# Fitting an antibody Fv to a helix-turn-helix protein

A glycine, flanked by leucines in a short loop between helices, is the most distinctive residue of this site on a helix-turn-helix domain-containing protein from Hymenobacter. The binder is an antibody Fv, with chains VH and VL numbered sequentially.

Target: MPEIASEISKQRLRLGLTQQETADLSNVSVRLLRELEAGRANPGLRQLKKIADTLNLTLLLVPKTDEATGS

Starting Fv: VH: QVQLQQSGGGSVKPGGSLKLSCSASGFDEDGPFMSWVRQTPEKRLEWVASMIGITFGFYPDTVKGRFTISRDTVKNIVYLQMSSLRSEDTAMYYCVRPEDEGPYWGQGTTVTVSS VL: DVLLTQTPLSLPVSLGEQASISCRSSQSVDDDDDDYILEWYLQKPGQSPKLLIYKDSSYDSGVPDRFSGSGSGTDFTLKISRVEAEDLGIYYCFQRSPFHRTFGGGTKLEIK

Predicted complex (target, then binder):
Amino acid sequence: MPEIASEISKQRLRLGLTQQETADLSNVSVRLLRELEAGRANPGLRQLKKIADTLNLTLLLVPKTDEATGS
Amino acid sequence: QVQLQQSGGGSVKPGGSLKLSCSASGFDEDGPFMSWVRQTPEKRLEWVASMIGITFGFYPDTVKGRFTISRDTVKNIVYLQMSSLRSEDTAMYYCVRPEDEGPYWGQGTTVTVSS
Amino acid sequence: DVLLTQTPLSLPVSLGEQASISCRSSQSVDDDDDDYILEWYLQKPGQSPKLLIYKDSSYDSGVPDRFSGSGSGTDFTLKISRVEAEDLGIYYCFQRSPFHRTFGGGTKLEIK
């Protein structure tokens, strides 16, 4: 969650977008985006994907391999 | 090396039209966001268009309805279509692209609108 | 629409002196937790404008320590603690607001 919030905020600012612009283009409330970037929101996957698409981000599920336990 | 190469400027009479081009090269990926900013002969800077993705452009009231930003994602070119040009549109026009190190600016293209 | 008023329009200084440039917004840029972002640009002679101050950050973006930005609400200031020859040019404040972008009128920093 803090990692997602940080990546969303970082990408938005890199693109020069306001929170209101990002929310409007993502068809989500600016309150949701503001709370997400503050690390306080638990958005649904669809809402997160809309925000990511606006920001040209891809959501990925990556298998854990940090313990070298094999599969 | 990243670069923004501009073309399409020139002289036109009031009421005329021009289409500016901004070709991007050397960027890691196509960015979804591009802008046009102009600098008047008096050295004032004015934002005139921004585009997000391929379909959403937005503009200040001074040019809304007369200017249209668009892009060709295959060629990686952003355009500014200008119509109903007025003498106050005379300026150096820059395309601007956000990047990690800050915005990159094209070299500028001069547009002159005079009788 | 937000208007940005810069003062002074021309600022003659001696090398090594402090310079201070003011930018006043017609509307508050902090009127909630919203997206008013103020930036400063420098345009040196013969060049395109370049970002100098991003948001209110005053360090670690390749910008010399002698530059600092401050302010809130409607009043913002760029300070140069010791002007060097490479600092000469035109300074612009710039604001991002929802679906709008606004430049100040510019302040020319020049040698006295």

Every structure and binding effect described here is computed, not measured. Each variant is built on, and compared with, the parent sequence, meaning the best design so far.

## VH isoleucine 52 to tyrosine

The starting Fv has no reliable modelled position on the target, so Ile52, in CDR-H2, has no assignable contacts. What does tyrosine do here?

Prediction: Binding is stronger, and this variant becomes the parent sequence. Tyr52 lies against target Leu25 and Thr54 and hydrogen-bonds to the Thr54 backbone. A ring that covers nonpolar surface and ends in a hydroxyl probably helps anchor the Fv.

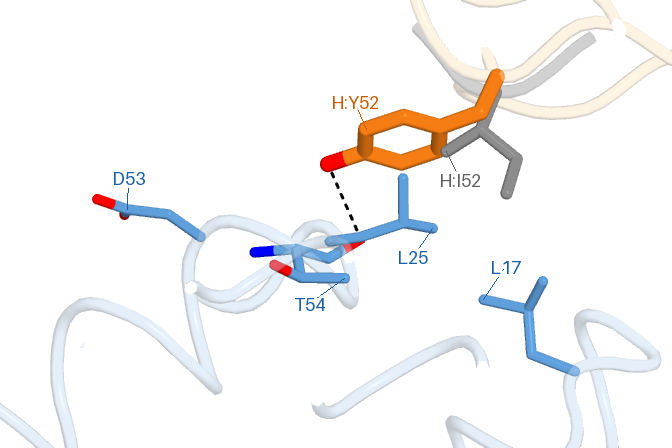
VH isoleucine 52 (gray) to tyrosine (orange), with target Leu17, Leu25, Asp53 and Thr54 in blue. Throughout, dashed lines are the polar contacts of just the one model drawn; only those that persist from model to model count as bonds in the text.

## VL serine 97 to leucine

Ser97, in CDR-L3, grazes target Thr18 and Glu21. How does leucine compare?

Prediction: The mutation is predicted to weaken binding, and the Fv no longer docks convincingly. Leucine may be too long for this spot.

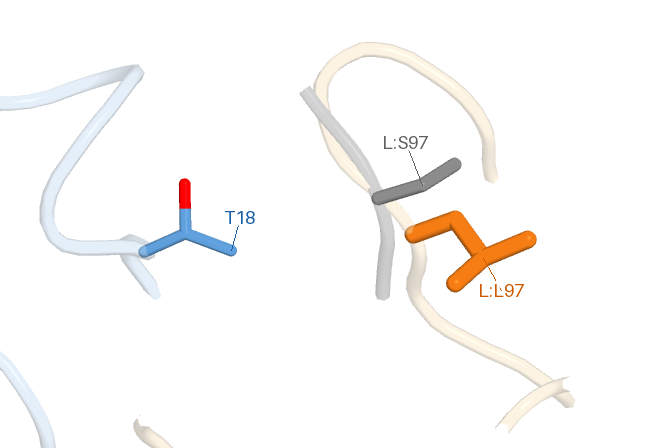
VL serine 97 to leucine, with target Thr18.

## VH phenylalanine 56 to glycine

Phe56, in CDR-H2, rests on target Leu25. What follows from removing its side chain?

Prediction: Binding is weaker, with no dependable placement. The ring's nonpolar contact is probably missed, and glycine may also loosen the loop.

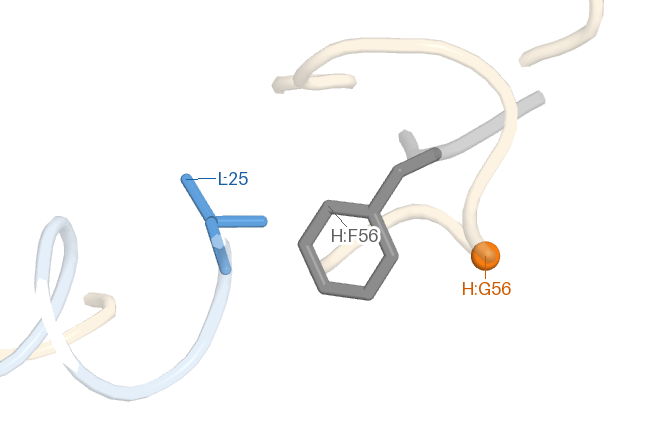
VH phenylalanine 56 to glycine, with target Leu25.

## VH aspartate 30 to arginine, VH proline 98 to arginine, VL aspartate 35 to leucine

VH Asp30 brushes target Asn56, and VH Pro98 sits against target Leu15. VL Asp35 hydrogen-bonds to the target's Gln20 backbone and forms a salt bridge with its Arg34. What is the combined effect?

Prediction: This is a predicted loss, and docking becomes uncertain. Removing a salt bridge or putting charge beside a leucine could each hurt, but the effects cannot be separated.

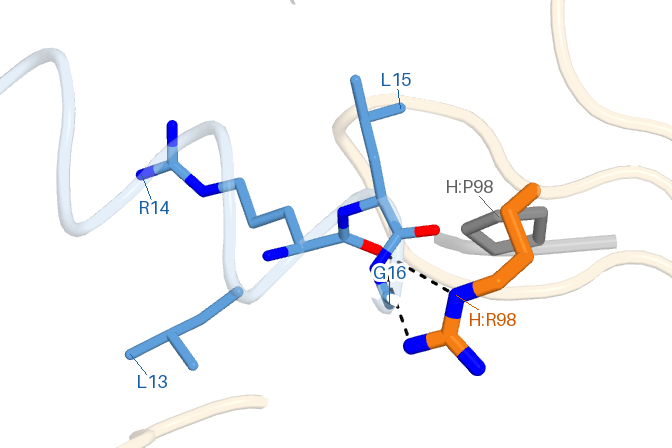
VH proline 98 to arginine, with target Leu13, Arg14, Leu15 and Gly16.

## VL phenylalanine 99 to aspartate

Phe99, in CDR-L3, lies against target Glu21 and Asp24, and its backbone hydrogen-bonds to Glu21. How does aspartate fare?

Prediction: Binding is much weaker, and no clear arrangement emerges. Aspartate gives up the ring's broad surface and is probably repelled by these acidic neighbours.

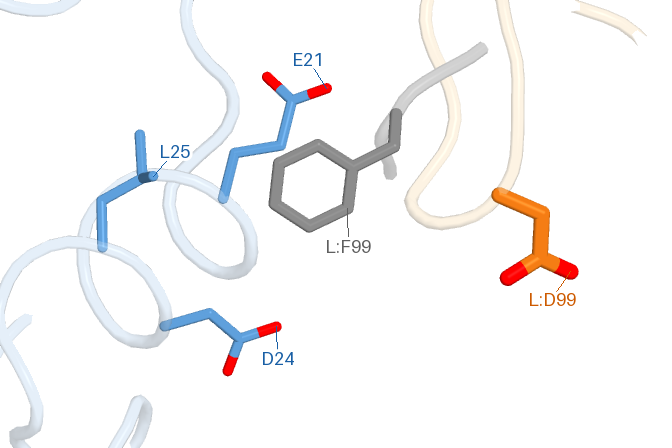
VL phenylalanine 99 to aspartate, overlaid on the parent complex, with target Glu21, Asp24 and Leu25.

## VL arginine 101 to lysine

Arg101, in CDR-L3, hydrogen-bonds to the backbone of target Gly16 and forms a salt bridge with target Glu21. What happens with a different positive side chain?

Prediction: A large predicted loss follows, with no trustworthy placement. Charge alone seems insufficient: arginine's branched guanidinium group can engage a backbone and a carboxylate together, which is harder for lysine's single amine.

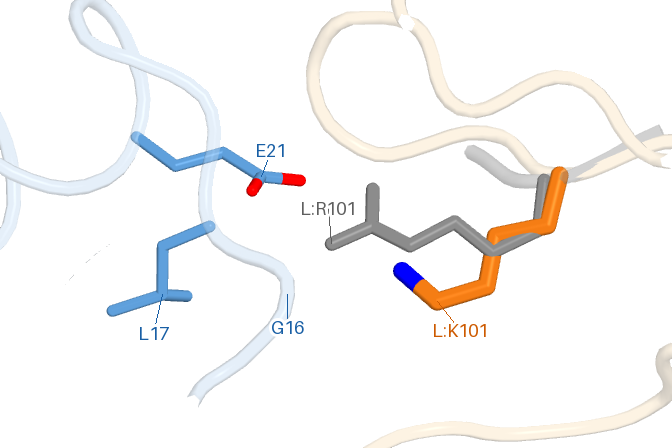
VL arginine 101 to lysine, with target Gly16, Leu17 and Glu21.

## VH phenylalanine 33 to methionine, VH glutamate 99 to glycine, VL phenylalanine 99 to tyrosine

VH Phe33 contacts target Leu17, VH Glu99 skims target Arg14, and VL Phe99 meets target Glu21 and Asp24. How does this set compare?

Prediction: Binding is much stronger, making this the new parent sequence. VH Met33 and Gly99 keep their predecessors' contacts. VL Tyr99 retains the Glu21 interactions and now hydrogen-bonds to Asp24. Elsewhere, VH Tyr52 reaches target Leu17, VL Asp35 reaches Gln19, and VL Tyr59 reaches Arg14. Tyrosine's hydroxyl plausibly suits the acidic patch, though no mutation can be credited alone.

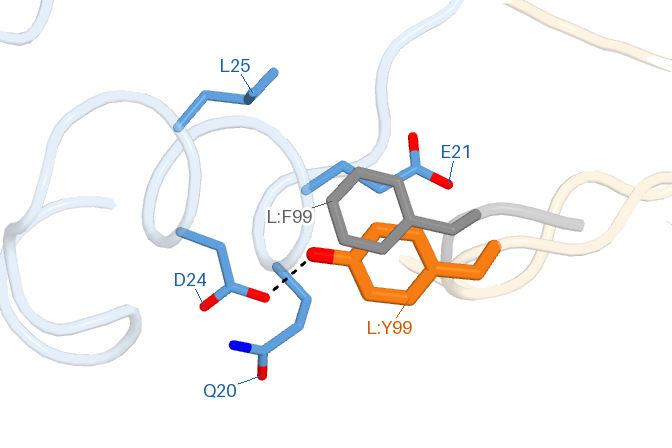
VL phenylalanine 99 to tyrosine, with target Gln20, Glu21, Asp24 and Leu25.

## VL arginine 101 to asparagine

Arg101 still links target Gly16 and Glu21. What does a short, neutral amide do?

Prediction: The change is predicted to weaken binding. Asn101 makes no lasting contact, probably lacking both reach and charge. VH Met33 also loses target Leu17, and VL Tyr59 loses target Arg14.

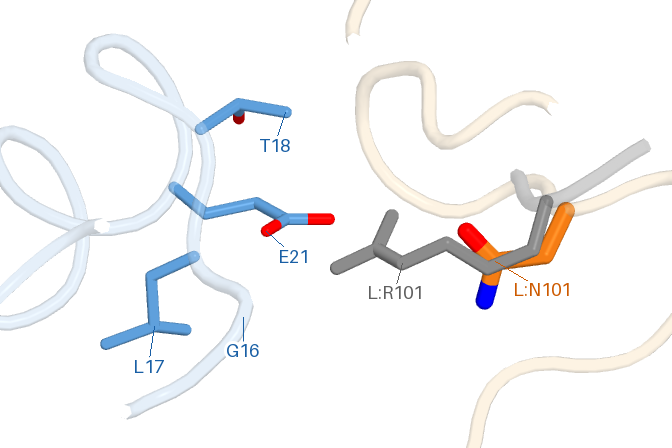
VL arginine 101 to asparagine, with target Gly16, Leu17, Thr18 and Glu21.

## VH aspartate 30 to glutamate, VL aspartate 56 to asparagine, VL proline 98 to arginine

VH Asp30 now hydrogen-bonds through its backbone to target Asn56. VL Asp56 has no persistent partner, and VL Pro98 rests on target Gln20. Which way does binding move?

Prediction: Predicted binding is much weaker, and the Fv's position is unresolved. Replacing proline is the least conservative change and may reshape CDR-L3, but the others could contribute.

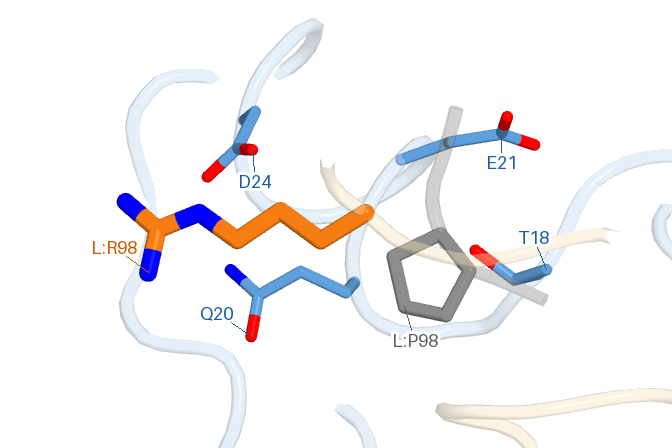
VL proline 98 to arginine, with target Thr18, Gln20, Glu21 and Asp24.

## VH glutamate 29 to serine, VL aspartate 35 to tryptophan, VL proline 98 to leucine

VH Glu29 grazes target Asn56, and VL Pro98 contacts target Gln20. VL Asp35 nestles against target Thr18, Gln19 and Gln20, hydrogen-bonds to the glutamines' backbone and pairs with Arg34. What do these replacements bring?

Prediction: They bring a large predicted loss and no convincing complex. Tryptophan cannot reproduce aspartate's charged interactions and may crowd the site, although losing proline could matter too.

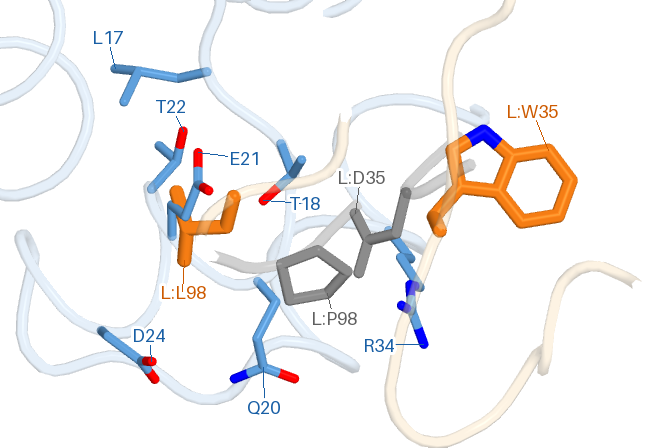
VL aspartate 35 to tryptophan and proline 98 to leucine, overlaid on the parent complex, with target Leu17, Thr18, Gln20, Glu21, Thr22, Asp24 and Arg34.

## VL arginine 101 to glutamine

Arg101 spans target Gly16 and Glu21. How does a longer amide fare?

Prediction: Glutamine is predicted to weaken binding greatly, leaving the docking in doubt. It cannot form the salt bridge, which supports a need for arginine. The contacts do not explain why it fares worse than asparagine.

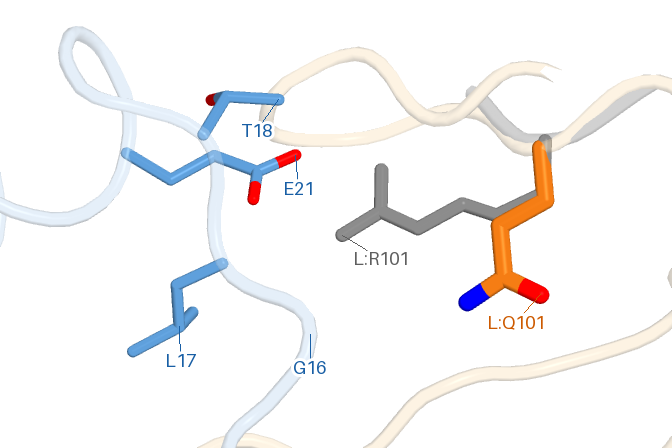
VL arginine 101 to glutamine, overlaid on the parent complex, with target Gly16, Leu17, Thr18 and Glu21.

## VH aspartate 30 to serine, VL aspartate 34 to glycine, VL proline 98 to glycine

VH Asp30 bonds to target Asn56, and VL Pro98 touches target Gln20. VL Asp34 forms a salt bridge with target Arg12 and contacts Gln19, but lies near the like-charged Glu37. What do smaller residues do?

Prediction: Binding is much weaker, without a settled orientation. Any relief from repulsion may be outweighed by the missing salt bridge and floppier loops.

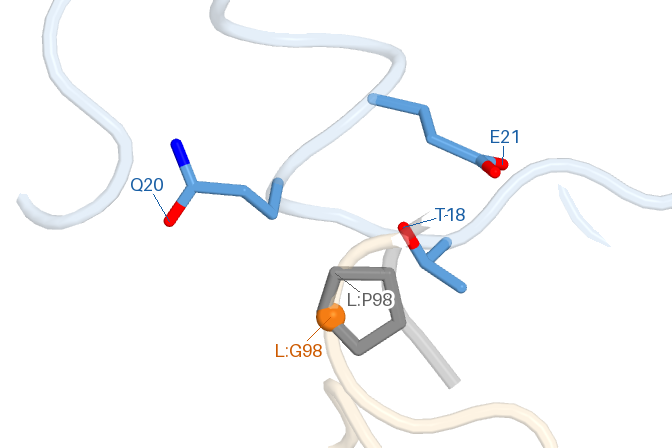
VL proline 98 to glycine, with target Thr18, Gln20 and Glu21.

## VH proline 98 to phenylalanine, VL aspartate 33 to glutamate, VL tyrosine 99 to asparagine

VH Pro98 contacts target Leu15, VL Asp33 forms a salt bridge with target Arg34, and VL Tyr99 engages target Glu21 and Asp24. What is the net result?

Prediction: The result is a large predicted loss, with no reliable docking. Asparagine probably cannot match tyrosine's surface or reach, and phenylalanine may distort CDR-H3. Their shares are unknown.

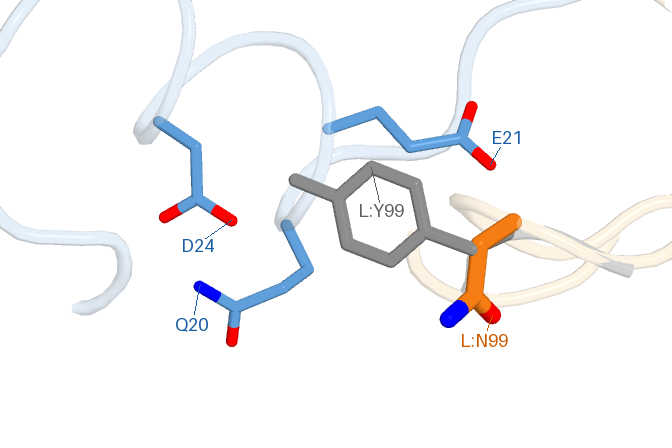
VL tyrosine 99 to asparagine, overlaid on the parent complex, with target Gln20, Glu21 and Asp24.

## VL tyrosine 59 to arginine, VL tyrosine 99 to methionine, VL arginine 101 to tyrosine

Tyr59 lies against target Leu13 and Arg14, Tyr99 bonds to target Glu21 and Asp24, and Arg101 to target Gly16 and Glu21. How does this exchange turn out?

Prediction: Predicted binding is far weaker, and placement is uncertain. Losing Arg101 may suffice, given its other substitutions. Methionine also lacks tyrosine's hydroxyl, and VL Arg59 could repel target Arg14.

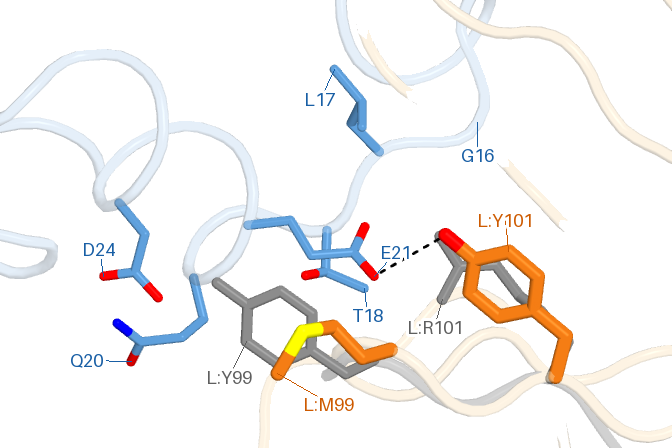
VL tyrosine 99 to methionine and arginine 101 to tyrosine, with target Gly16, Leu17, Thr18, Gln20, Glu21 and Asp24.

## VH glutamate 101 to phenylalanine, VL serine 58 to aspartate, VL serine 97 to valine

VH Glu101 has no steady partner. VL Ser58 brushes target Lys10, and VL Ser97 brushes target Thr18 and Glu21. What effect do these mutations have?

Prediction: They give a predicted gain, and the variant becomes the parent sequence. VH Phe101 stays off the target, VL Asp58 lightly touches Ser6 and Lys10, and VL Val97 keeps serine's glancing contacts. Aspartate may complement the lysine, and compact valine may fit where leucine does not, but the contacts change too little to explain the gain.

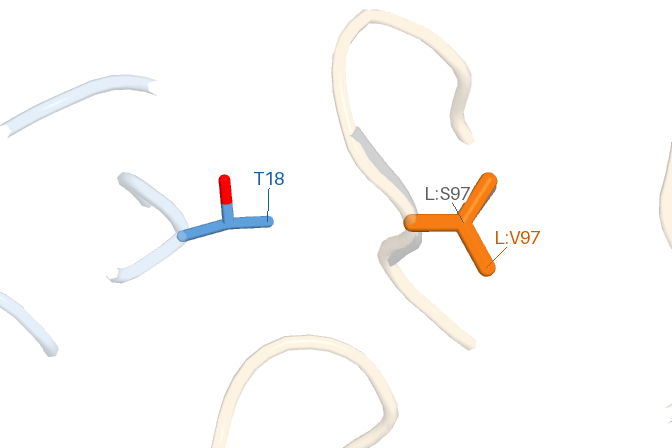
VL serine 97 to valine, with target Thr18.

## VH glycine 31 to asparagine, VH glycine 102 to glutamate, VL isoleucine 37 to glutamine

Neither VH glycine consistently touches the target, while VL Ile37 rests on target Leu13. What do polar replacements do?

Prediction: They are predicted to weaken binding sharply. None of the new residues holds a contact. Losing the nonpolar pairing with Leu13 is a likely cause, though replacing glycines could also strain the VH loops.

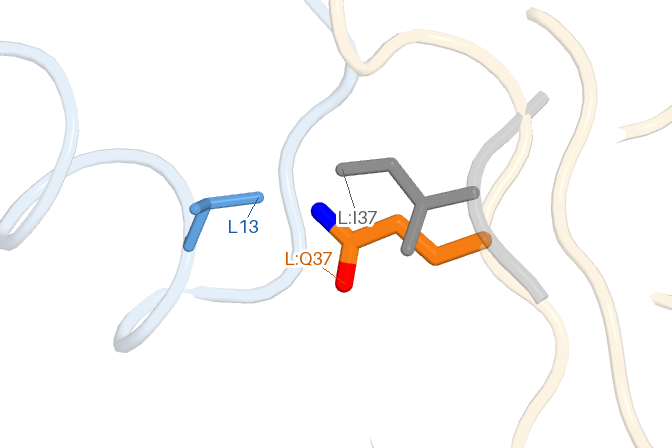
VL isoleucine 37 to glutamine, with target Leu13.

## The resulting Fv

The best design carries VH Met33, Tyr52, Gly99 and Phe101 with VL Asp58, Val97 and Tyr99. Its predicted binding is much stronger than the starting Fv's, and its interface is modelled with confidence.

Final Fv: VH: QVQLQQSGGGSVKPGGSLKLSCSASGFDEDGPMMSWVRQTPEKRLEWVASMYGITFGFYPDTVKGRFTISRDTVKNIVYLQMSSLRSEDTAMYYCVRPGDFGPYWGQGTTVTVSS VL: DVLLTQTPLSLPVSLGEQASISCRSSQSVDDDDDDYILEWYLQKPGQSPKLLIYKDSDYDSGVPDRFSGSGSGTDFTLKISRVEAEDLGIYYCFQRVPYHRTFGGGTKLEIK

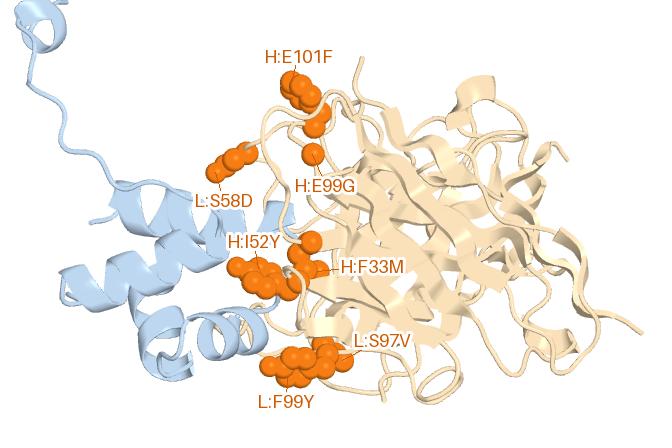
The final complex, with the target pale blue, the Fv pale orange and side chains that differ from the start as orange spheres.

## What this target wants from a binder

The predictions favor arginine at VL 101, joining the target's Gly16 backbone to its Glu21, and an aromatic ring at VL 99, where tyrosine can also hydrogen-bond to target Asp24.

They favor nonpolar cover for the target's leucines: VH Tyr52 and Phe56 on Leu25, VH Met33 and Tyr52 on Leu17, VH Pro32, Met33 and Pro98 on Leu15, and VL Ile37 on Leu13. VH Tyr52 also bonds to the target's Thr54 backbone.

In CDR-L1 they favor keeping aspartates: in the final model, VL Asp33 pairs with target Arg34, VL Asp34 with target Arg12, and VL Asp35 bonds to the target's Gln19 backbone.

They argue against replacing VL Arg101, even with lysine, and against aspartate at VL 99, leucine at VL 97 or glycine at VH 56. Changing either Pro98, the CDR-L1 aspartates or VL Ile37 also looks risky, though those mutations appear only in combinations.